# A minibinder against an HPt domain-containing protein

The target is an HPt domain-containing protein from a Hyphomicrobiales bacterium.

Target sequence: MAGSEKKTRAQVINPPNFLKSKVRITGSGDGIDMAAVERAEKAISHLSVEFDGWLRDEVERLFETRKRVDEEGITGQAGQDFFRVAHDLKGQATTFGYPLITETCASLCTMFDKLGNLNDLPDDVSAKFKLLADHHVDTVRALMTQKVKDREHPVGAKLAIELNSVTQQFISRYLPE

Starting binder: SELAEELLKLASRMIEAIKEDIELFRKKFAGDDDDDDIIDILFDSNLDSLDEFMKTAIELMLSQ

Co-folded model of the target and the binder:
């Protein structure tokens, strides 16, 4: 059971259906068991702590694989691992309450998708790709560290918007269609 | 932090202005590769603006 318990929980974890629980409690109105409400709120709180821990581990893996890319280059196993972690974060972060991390990782994944099988990127294009990829990693770390869960966070949202805007200009200009 | 907010606004306005210039140049010179140097220079300026924006935004977010 060691190690697999976290994977099993993460794999089956869906967002808590607190709306359905709320409707049932509110709908009776006449004898709502406040102890049941408290138990439900406690369970949701515990899941949220586990979600943050799980997501933080994935963000750390993003940094680790990016460091390997620094050492080994983007076109080998390090780049594939880096892309895989970014793709996993893209698929998981909104469910864990971090929609801006999802948007940032989606932008990063689009850079990799457009890269395709190009192993002969000009050196200056490769440097721009790496600079933008590093900006995406730094953004994800900042969002996780500050626990930015609100899509409309005044700084976090602008950060994601401007990074995505420049990234799209890069893709359109330098990467194949 | 008022200084950081003003720097963030300035950097964001620079990014958008450069994006508009790139789009204007693409429309005027669609398919003409002789203008690649100008578009490359404009994009490199936008990377510099993004770098300033990112630094300022992250510092502001971390200070909250």
């Amino acid at each position: 059971m060691a190690g697999s318990e976290k994977k099993t929980r993460a794999q089956v974890i869906n967002p808590p259906n607190f709306l359905k629980s709320k409707v049932r409690i509110t709908g009776s109105g006449d004898g709502i068991d406040m102890a049941a409400v408290e138990r439900a709120e406690k369970a949701i709180s515990h899941l949220s702590v586990e979600f943050d821990g799980w997501l933080r581990d994935e963000v750390e893996r993003l940094f680790e694989t990016r460091k390997r890319v620094d050492e080994e280059g983007i076109t080998g196993q390090a780049g594939q691992d880096f892309f895989r972690v970014a793709h996993d974060l893209k698929g998981q972060a909104t469910t864990f309450g971090y929609p801006l991390i999802t948007e940032t990782c989606a932008s990063l994944c689009t850079m990799f998708d457009k890269l395709g099988n190009l192993n002969d990127l000009p050196d200056d294009v490769s440097a721009k790709f790496k600079l933008l990829a590093d900006h995406h990693v730094d953004t994800v770390r900042a969002l996780m560290t500050q626990k930015v869960k609100d899509r409309e966070h005044p700084v976090g949202a602008k950060l994601a918007i401007e990074l995505n805007s420049v990234t799209q200009q890069f893709i359109s200009r330098y990467l194949p269609e | 932090s008022e200084l950081a907010e003003e720097l963030l606004k300035l950097a964001s306005r620079m990014i958008e202005a450069i994006k508009e210039d790139i789009e204007l140049f693409r429309k005027k010179f669609a398919g003409d590769d002789d203008d690649d140097d100008i578009i490359d220079i404009l994009f490199d300026s936008n990377l510099d603006s993004l770098d300033e924006f990112m630094k300022t935004a992250i510092e502001l977010m971390l200070s909250q």

All structures and binding effects described here are computed predictions, not laboratory measurements.

## The binding face of helix 2

With I39M, F43Y, D44A and L50P in the binder, binding is expected to fall far below that of the starting design, our first template. No reliable placement emerges. In the template, F43 nestles among the target's K128, V166, Q169, F170 and Y174, D44 pairs with its K128, and L50 covers its H135, L163 and V166. A mid-helix proline is the natural suspect, though it is not tested alone.

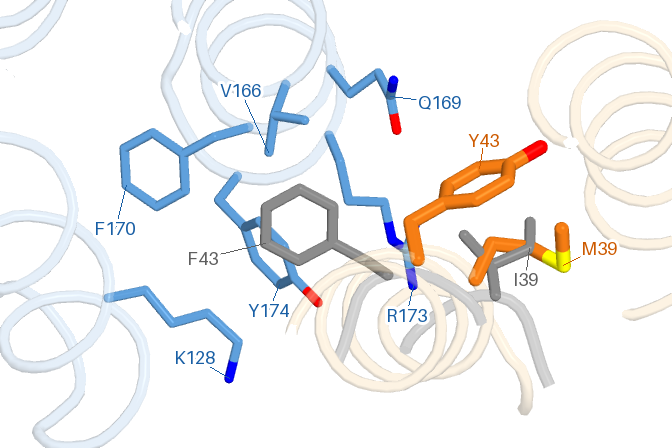
F43Y and I39M overlaid on the template's pose near target K128, F170, R173 and Y174, with old side chains gray, new ones orange and target residues blue. Here and below, any dashes link polar atoms that lie close in one sampled model; the text follows the consensus of the predictions, so the two can differ.

R26S, I39T and M61K are predicted to destabilize the complex severely, leaving its geometry uncertain. Binder I39 lies against target R173, and M61 against target A142, Q146, H153 and L159. Polar replacements may suit these contacts poorly, especially a charge beside alanine and leucine.

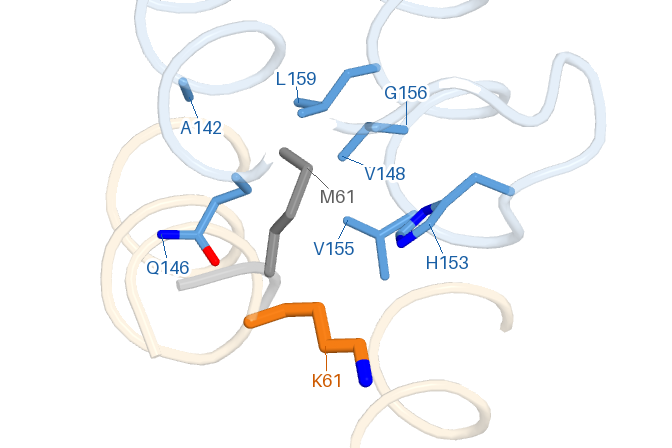
M61K with target A142, Q146, H153 and L159.

N46H with L47F sharply lowers predicted affinity. H46 keeps the hydrogen bond to target Q169, F47 still meets target K128, L131 and L132, and both now reach V166. Binder D36 stops resting against target R173, but the contacts hardly explain so large a loss.

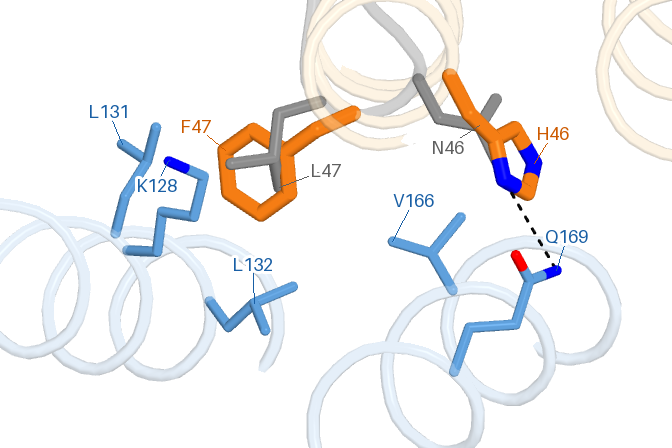
L47F and N46H with target K128, L131, L132, V166 and Q169.

Modelled binding worsens with I15V and F43L. V15 only grazes target E162, while L43 meets target Q169, R173 and Y174 but lets go of K128, V166 and F170. Binder L47 also loses target L131. Leucine probably cannot fill the space the ring occupies.

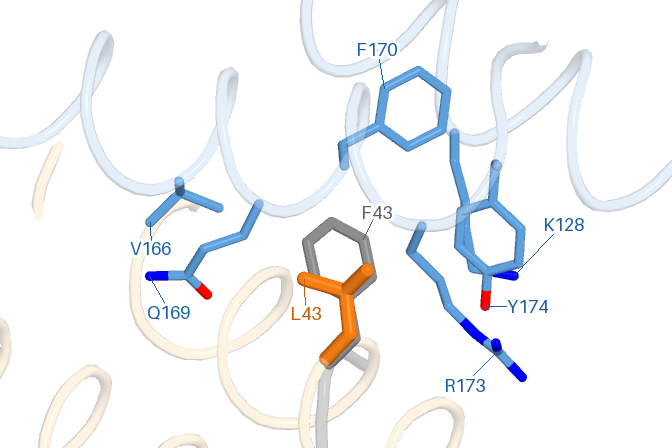
F43L with target K128, V166, Q169, F170, R173 and Y174.

L50Y, M54L, A57L and M61A likely make a far poorer binder, and the model cannot dock it convincingly. In the template, binder M54, A57 and M61 all converge on target L159, with L50 nearby on L163. Redistributing so much bulk may spoil that fit.

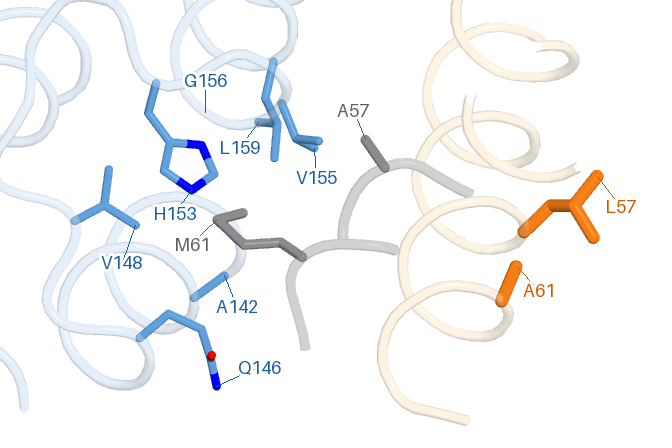
M61A and A57L overlaid on the template's pose near target A142, V155 and L159.

## The two ends of helix 2

With R26S and L62K, binding is expected to increase, and this variant becomes the template. Binder R26 only brushes target S172 and R173, and serine makes no lasting contact. K62 keeps leucine's contact with target Q146 but drops T145. Removing a positive charge near R173 could help, as could a polar residue at the interface's edge, but the two cannot be separated.

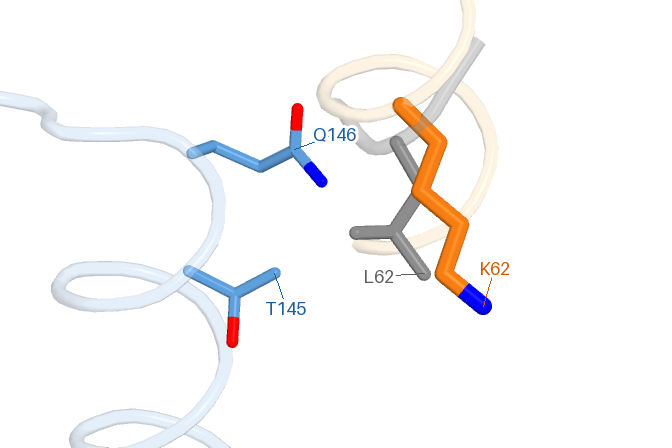
L62K with target T145 and Q146.

M54S, L60V and M61L leave predicted stability about unchanged, so the template stays. S54 hardly reaches target H135 and L159, which methionine covers. V60 still meets target V155, and L61 keeps V155 while exchanging A142 and H153 for Q146. This end seems fairly forgiving.

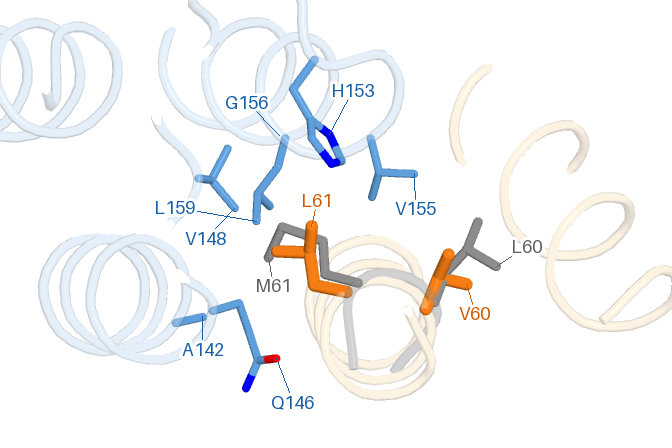
M61L and L60V with target A142, Q146, H153 and V155.

E16H, K19F, F43R and L47S drastically lower predicted affinity, with no trustworthy complex. Any relief from removing binder E16 near the like-charged target E162 is evidently insufficient. Arginine would bring positive charge beside target K128, and serine would probably leave target L131 and L132 uncovered.

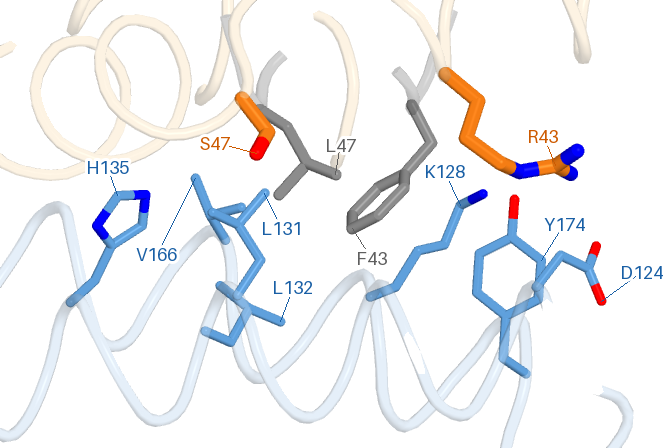
F43R and L47S overlaid on the template's pose near target K128, L131, L132 and Y174.

Computed binding improves with I39V, F53Y, M54V and M61L, and all are carried forward. V39 still lies against target R173, Y53 against K158, L159 and E162, and V54 against H135 and L159. L61 retains only V155, while binder I58 regains target D138. Tyrosine may suit a site with charged flanks, but the contacts offer no clear explanation.

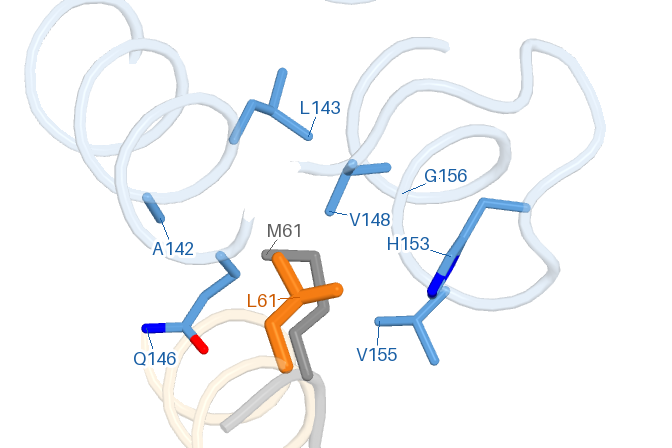
M61L with target A142, Q146, H153 and V155.

F43A, N46D and I58A likely give a much weaker binder, whose position is unresolved. The alanines remove the binder's central ring and its cover over target D138 and A142, while aspartate puts a charge beside target Q169. Lost hydrophobic surface is a plausible cause.

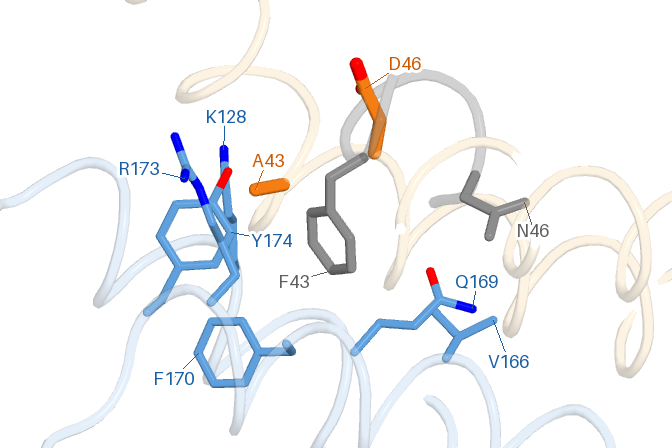
F43A and N46D overlaid on the template's pose near target V166, Q169, F170 and Y174.

## Helix 1 and neighboring positions

Given A11L, K19Q and D51T, binding is expected to rise, making this the template. Where K19 simply leans on target Q169, glutamine also hydrogen-bonds to the backbone and side chain of target S165. T51 adds a hydrogen bond to its contact with target H135, and L11 stays off the target. Binder I22 gains target Q169, while I15 loses E162. The added hydrogen bonds may account for the gain.

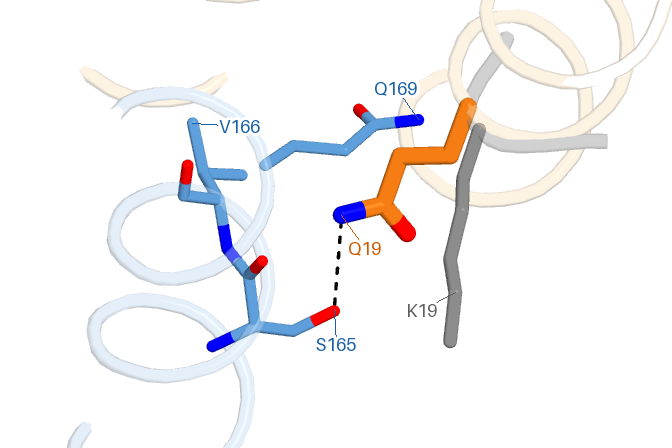
K19Q with target S165, V166 and Q169.

I18L and K28A leave the modelled complex about as stable as before and are not kept. Neither position engages the target persistently, before or after.

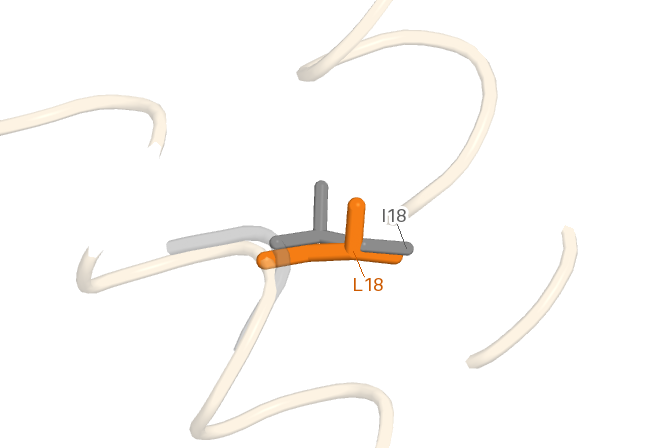
I18L, with no target residue close enough to draw.

I22G with Q64E lowers predicted affinity. Glycine nearly loses target Q169, and E64 gives up glutamine's faint contact with target H153 and V155. Binder L11 and I15 pick up contacts, but S12 loses its hydrogen bond to target E162, and Q19 loses Q169 and its bond to the S165 side chain. Glycine may loosen helix 1.

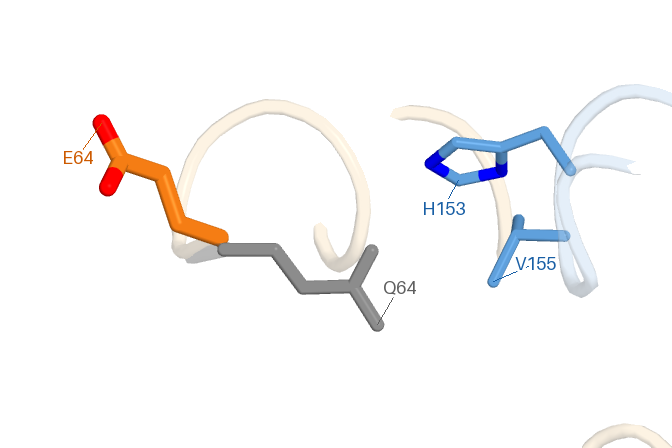
Q64E with target H153 and V155.

Predicted binding worsens greatly with I22V, D40Q, V54R and L60Y, and no dependable arrangement is found. Binder D40 forms a salt bridge with target R173 and a hydrogen bond to Y174, and neutral glutamine cannot supply the former. Arginine at 54 would also put a long, charged side chain against target H135 and L159.

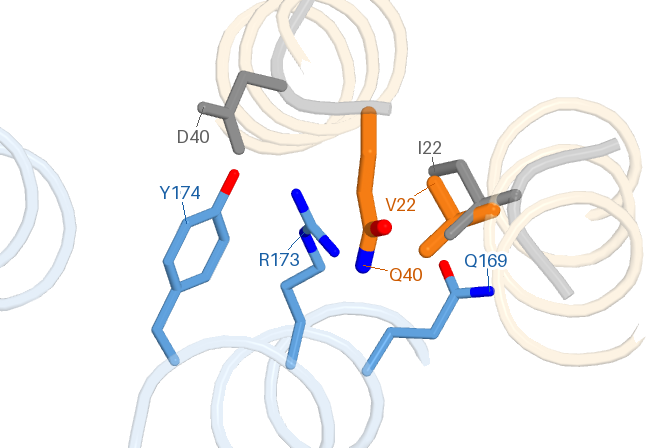
D40Q and I22V overlaid on the template's pose near target Q169, R173 and Y174.

L24K and D32G likely give a binder on par with the template, which is retained. These positions, in helix 1 and the following loop, have no lasting target contact in either design.

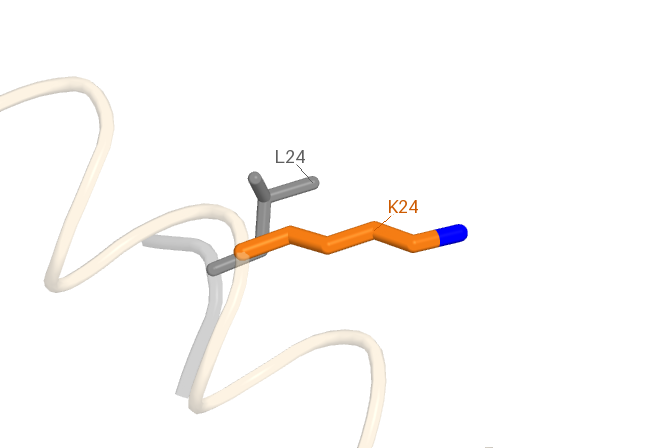
L24K, with no target residue near enough to show.

## The middle of helix 2 and its surroundings

With Q19Y, L50F, T51I and Y53I, binding is expected to drop steeply, and the binder finds no convincing seat. The edits remove the side chains that hydrogen-bond to target S165 and H135, enlarge the residue facing L163, and take the ring off L159. Any of these could contribute.

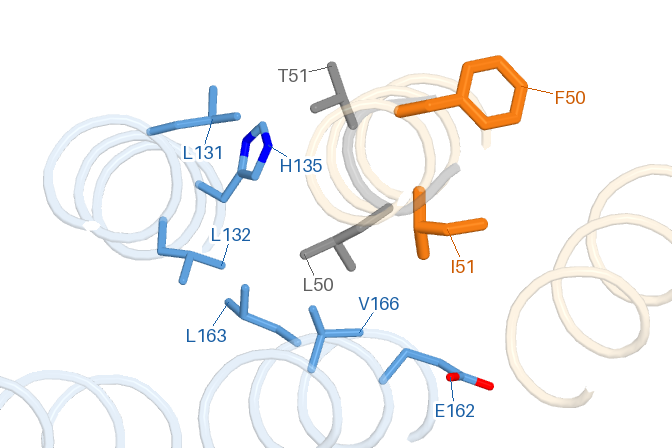
L50F and T51I overlaid on the template's pose near target H135, L163 and V166.

I22A, S26E and Y53W are predicted to destabilize the complex strongly. A22 loses target Q169, and E26 forms no salt bridge with target R173, which serine skims. W53 meets the same target K158, L159 and E162 as tyrosine. The loss at 22 echoes the glycine variant, but the contacts leave the size of the drop unexplained.

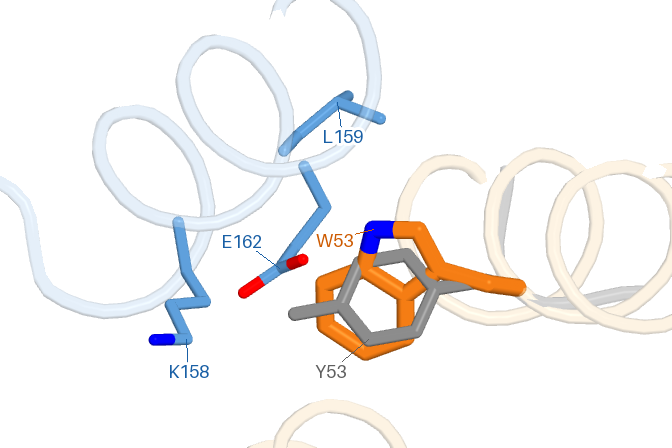
Y53W with target K158, L159 and E162.

F43I, L50Y and K62E greatly reduce predicted affinity. I43 touches only target R173 and Y174, abandoning K128, V166, Q169 and F170, while E62 stays against target Q146. Y50 keeps leucine's partners, adds target E162 and hydrogen-bonds to the backbone at L159 and L163. These extra contacts may reflect crowding, or may simply fail to offset the missing ring at 43.

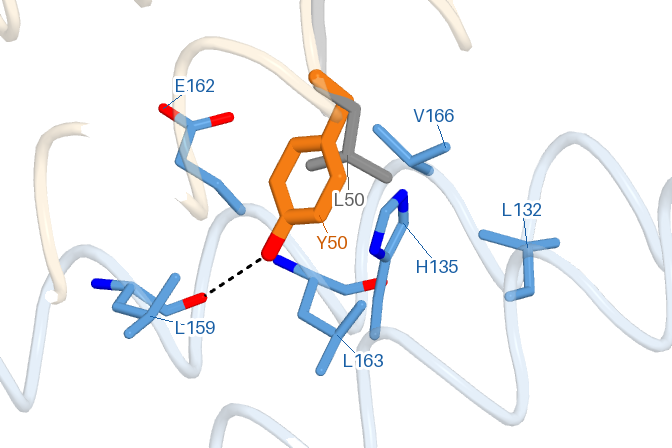
L50Y with target H135, L159, E162, L163 and V166.

## What the target asks of a binder

The best design carries A11L, K19Q, R26S, I39V, D51T, F53Y, M54V, M61L and L62K. It is predicted to bind far better than the start, with a confidently modelled interface.

Final binder: SELAEELLKLLSRMIEAIQEDIELFSKKFAGDDDDDDIVDILFDSNLDSLTEYVKTAIELLKSQ

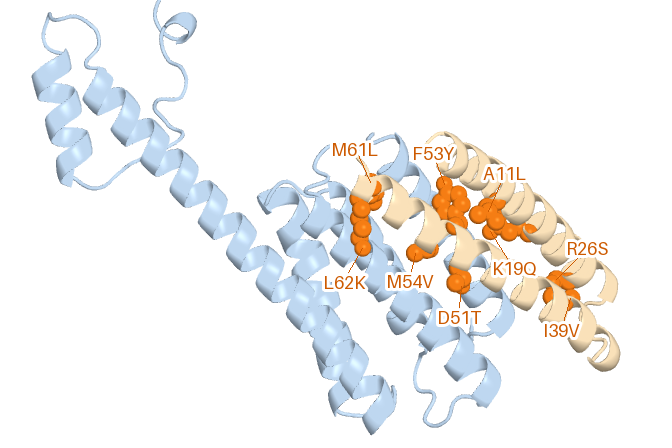
The final complex, with the target pale blue, the binder pale orange and side chains that differ from the start as orange spheres.

The predictions favor a hydrophobic stripe along binder helix 2: phenylalanine at 43 against target V166, F170 and Y174, leucine at 47 against L131 and L132, and leucine at 50 against H135, L163 and V166. Every variant altering these fares worse, though always alongside other edits. The stripe continues with tyrosine at 53, valine at 54 and alanine at 57 over target L159, isoleucine at 58 on A142, and leucines at 60 and 61 on V155.

Around it, the favored design keeps acidic D36 and D40 for target R173, and D44 for K128. It offers neutral hydrogen-bonding groups from S12 to target E162, Q19 to S165 and T51 to H135, with I22 against Q169 and lysine accepted at 62.

The predictions argue against proline within helix 2, charge in the hydrophobic stripe, aromatic rings at 47 or 50, and smaller residues at 22 or 43. Additional contacts alone do not guarantee better predicted binding.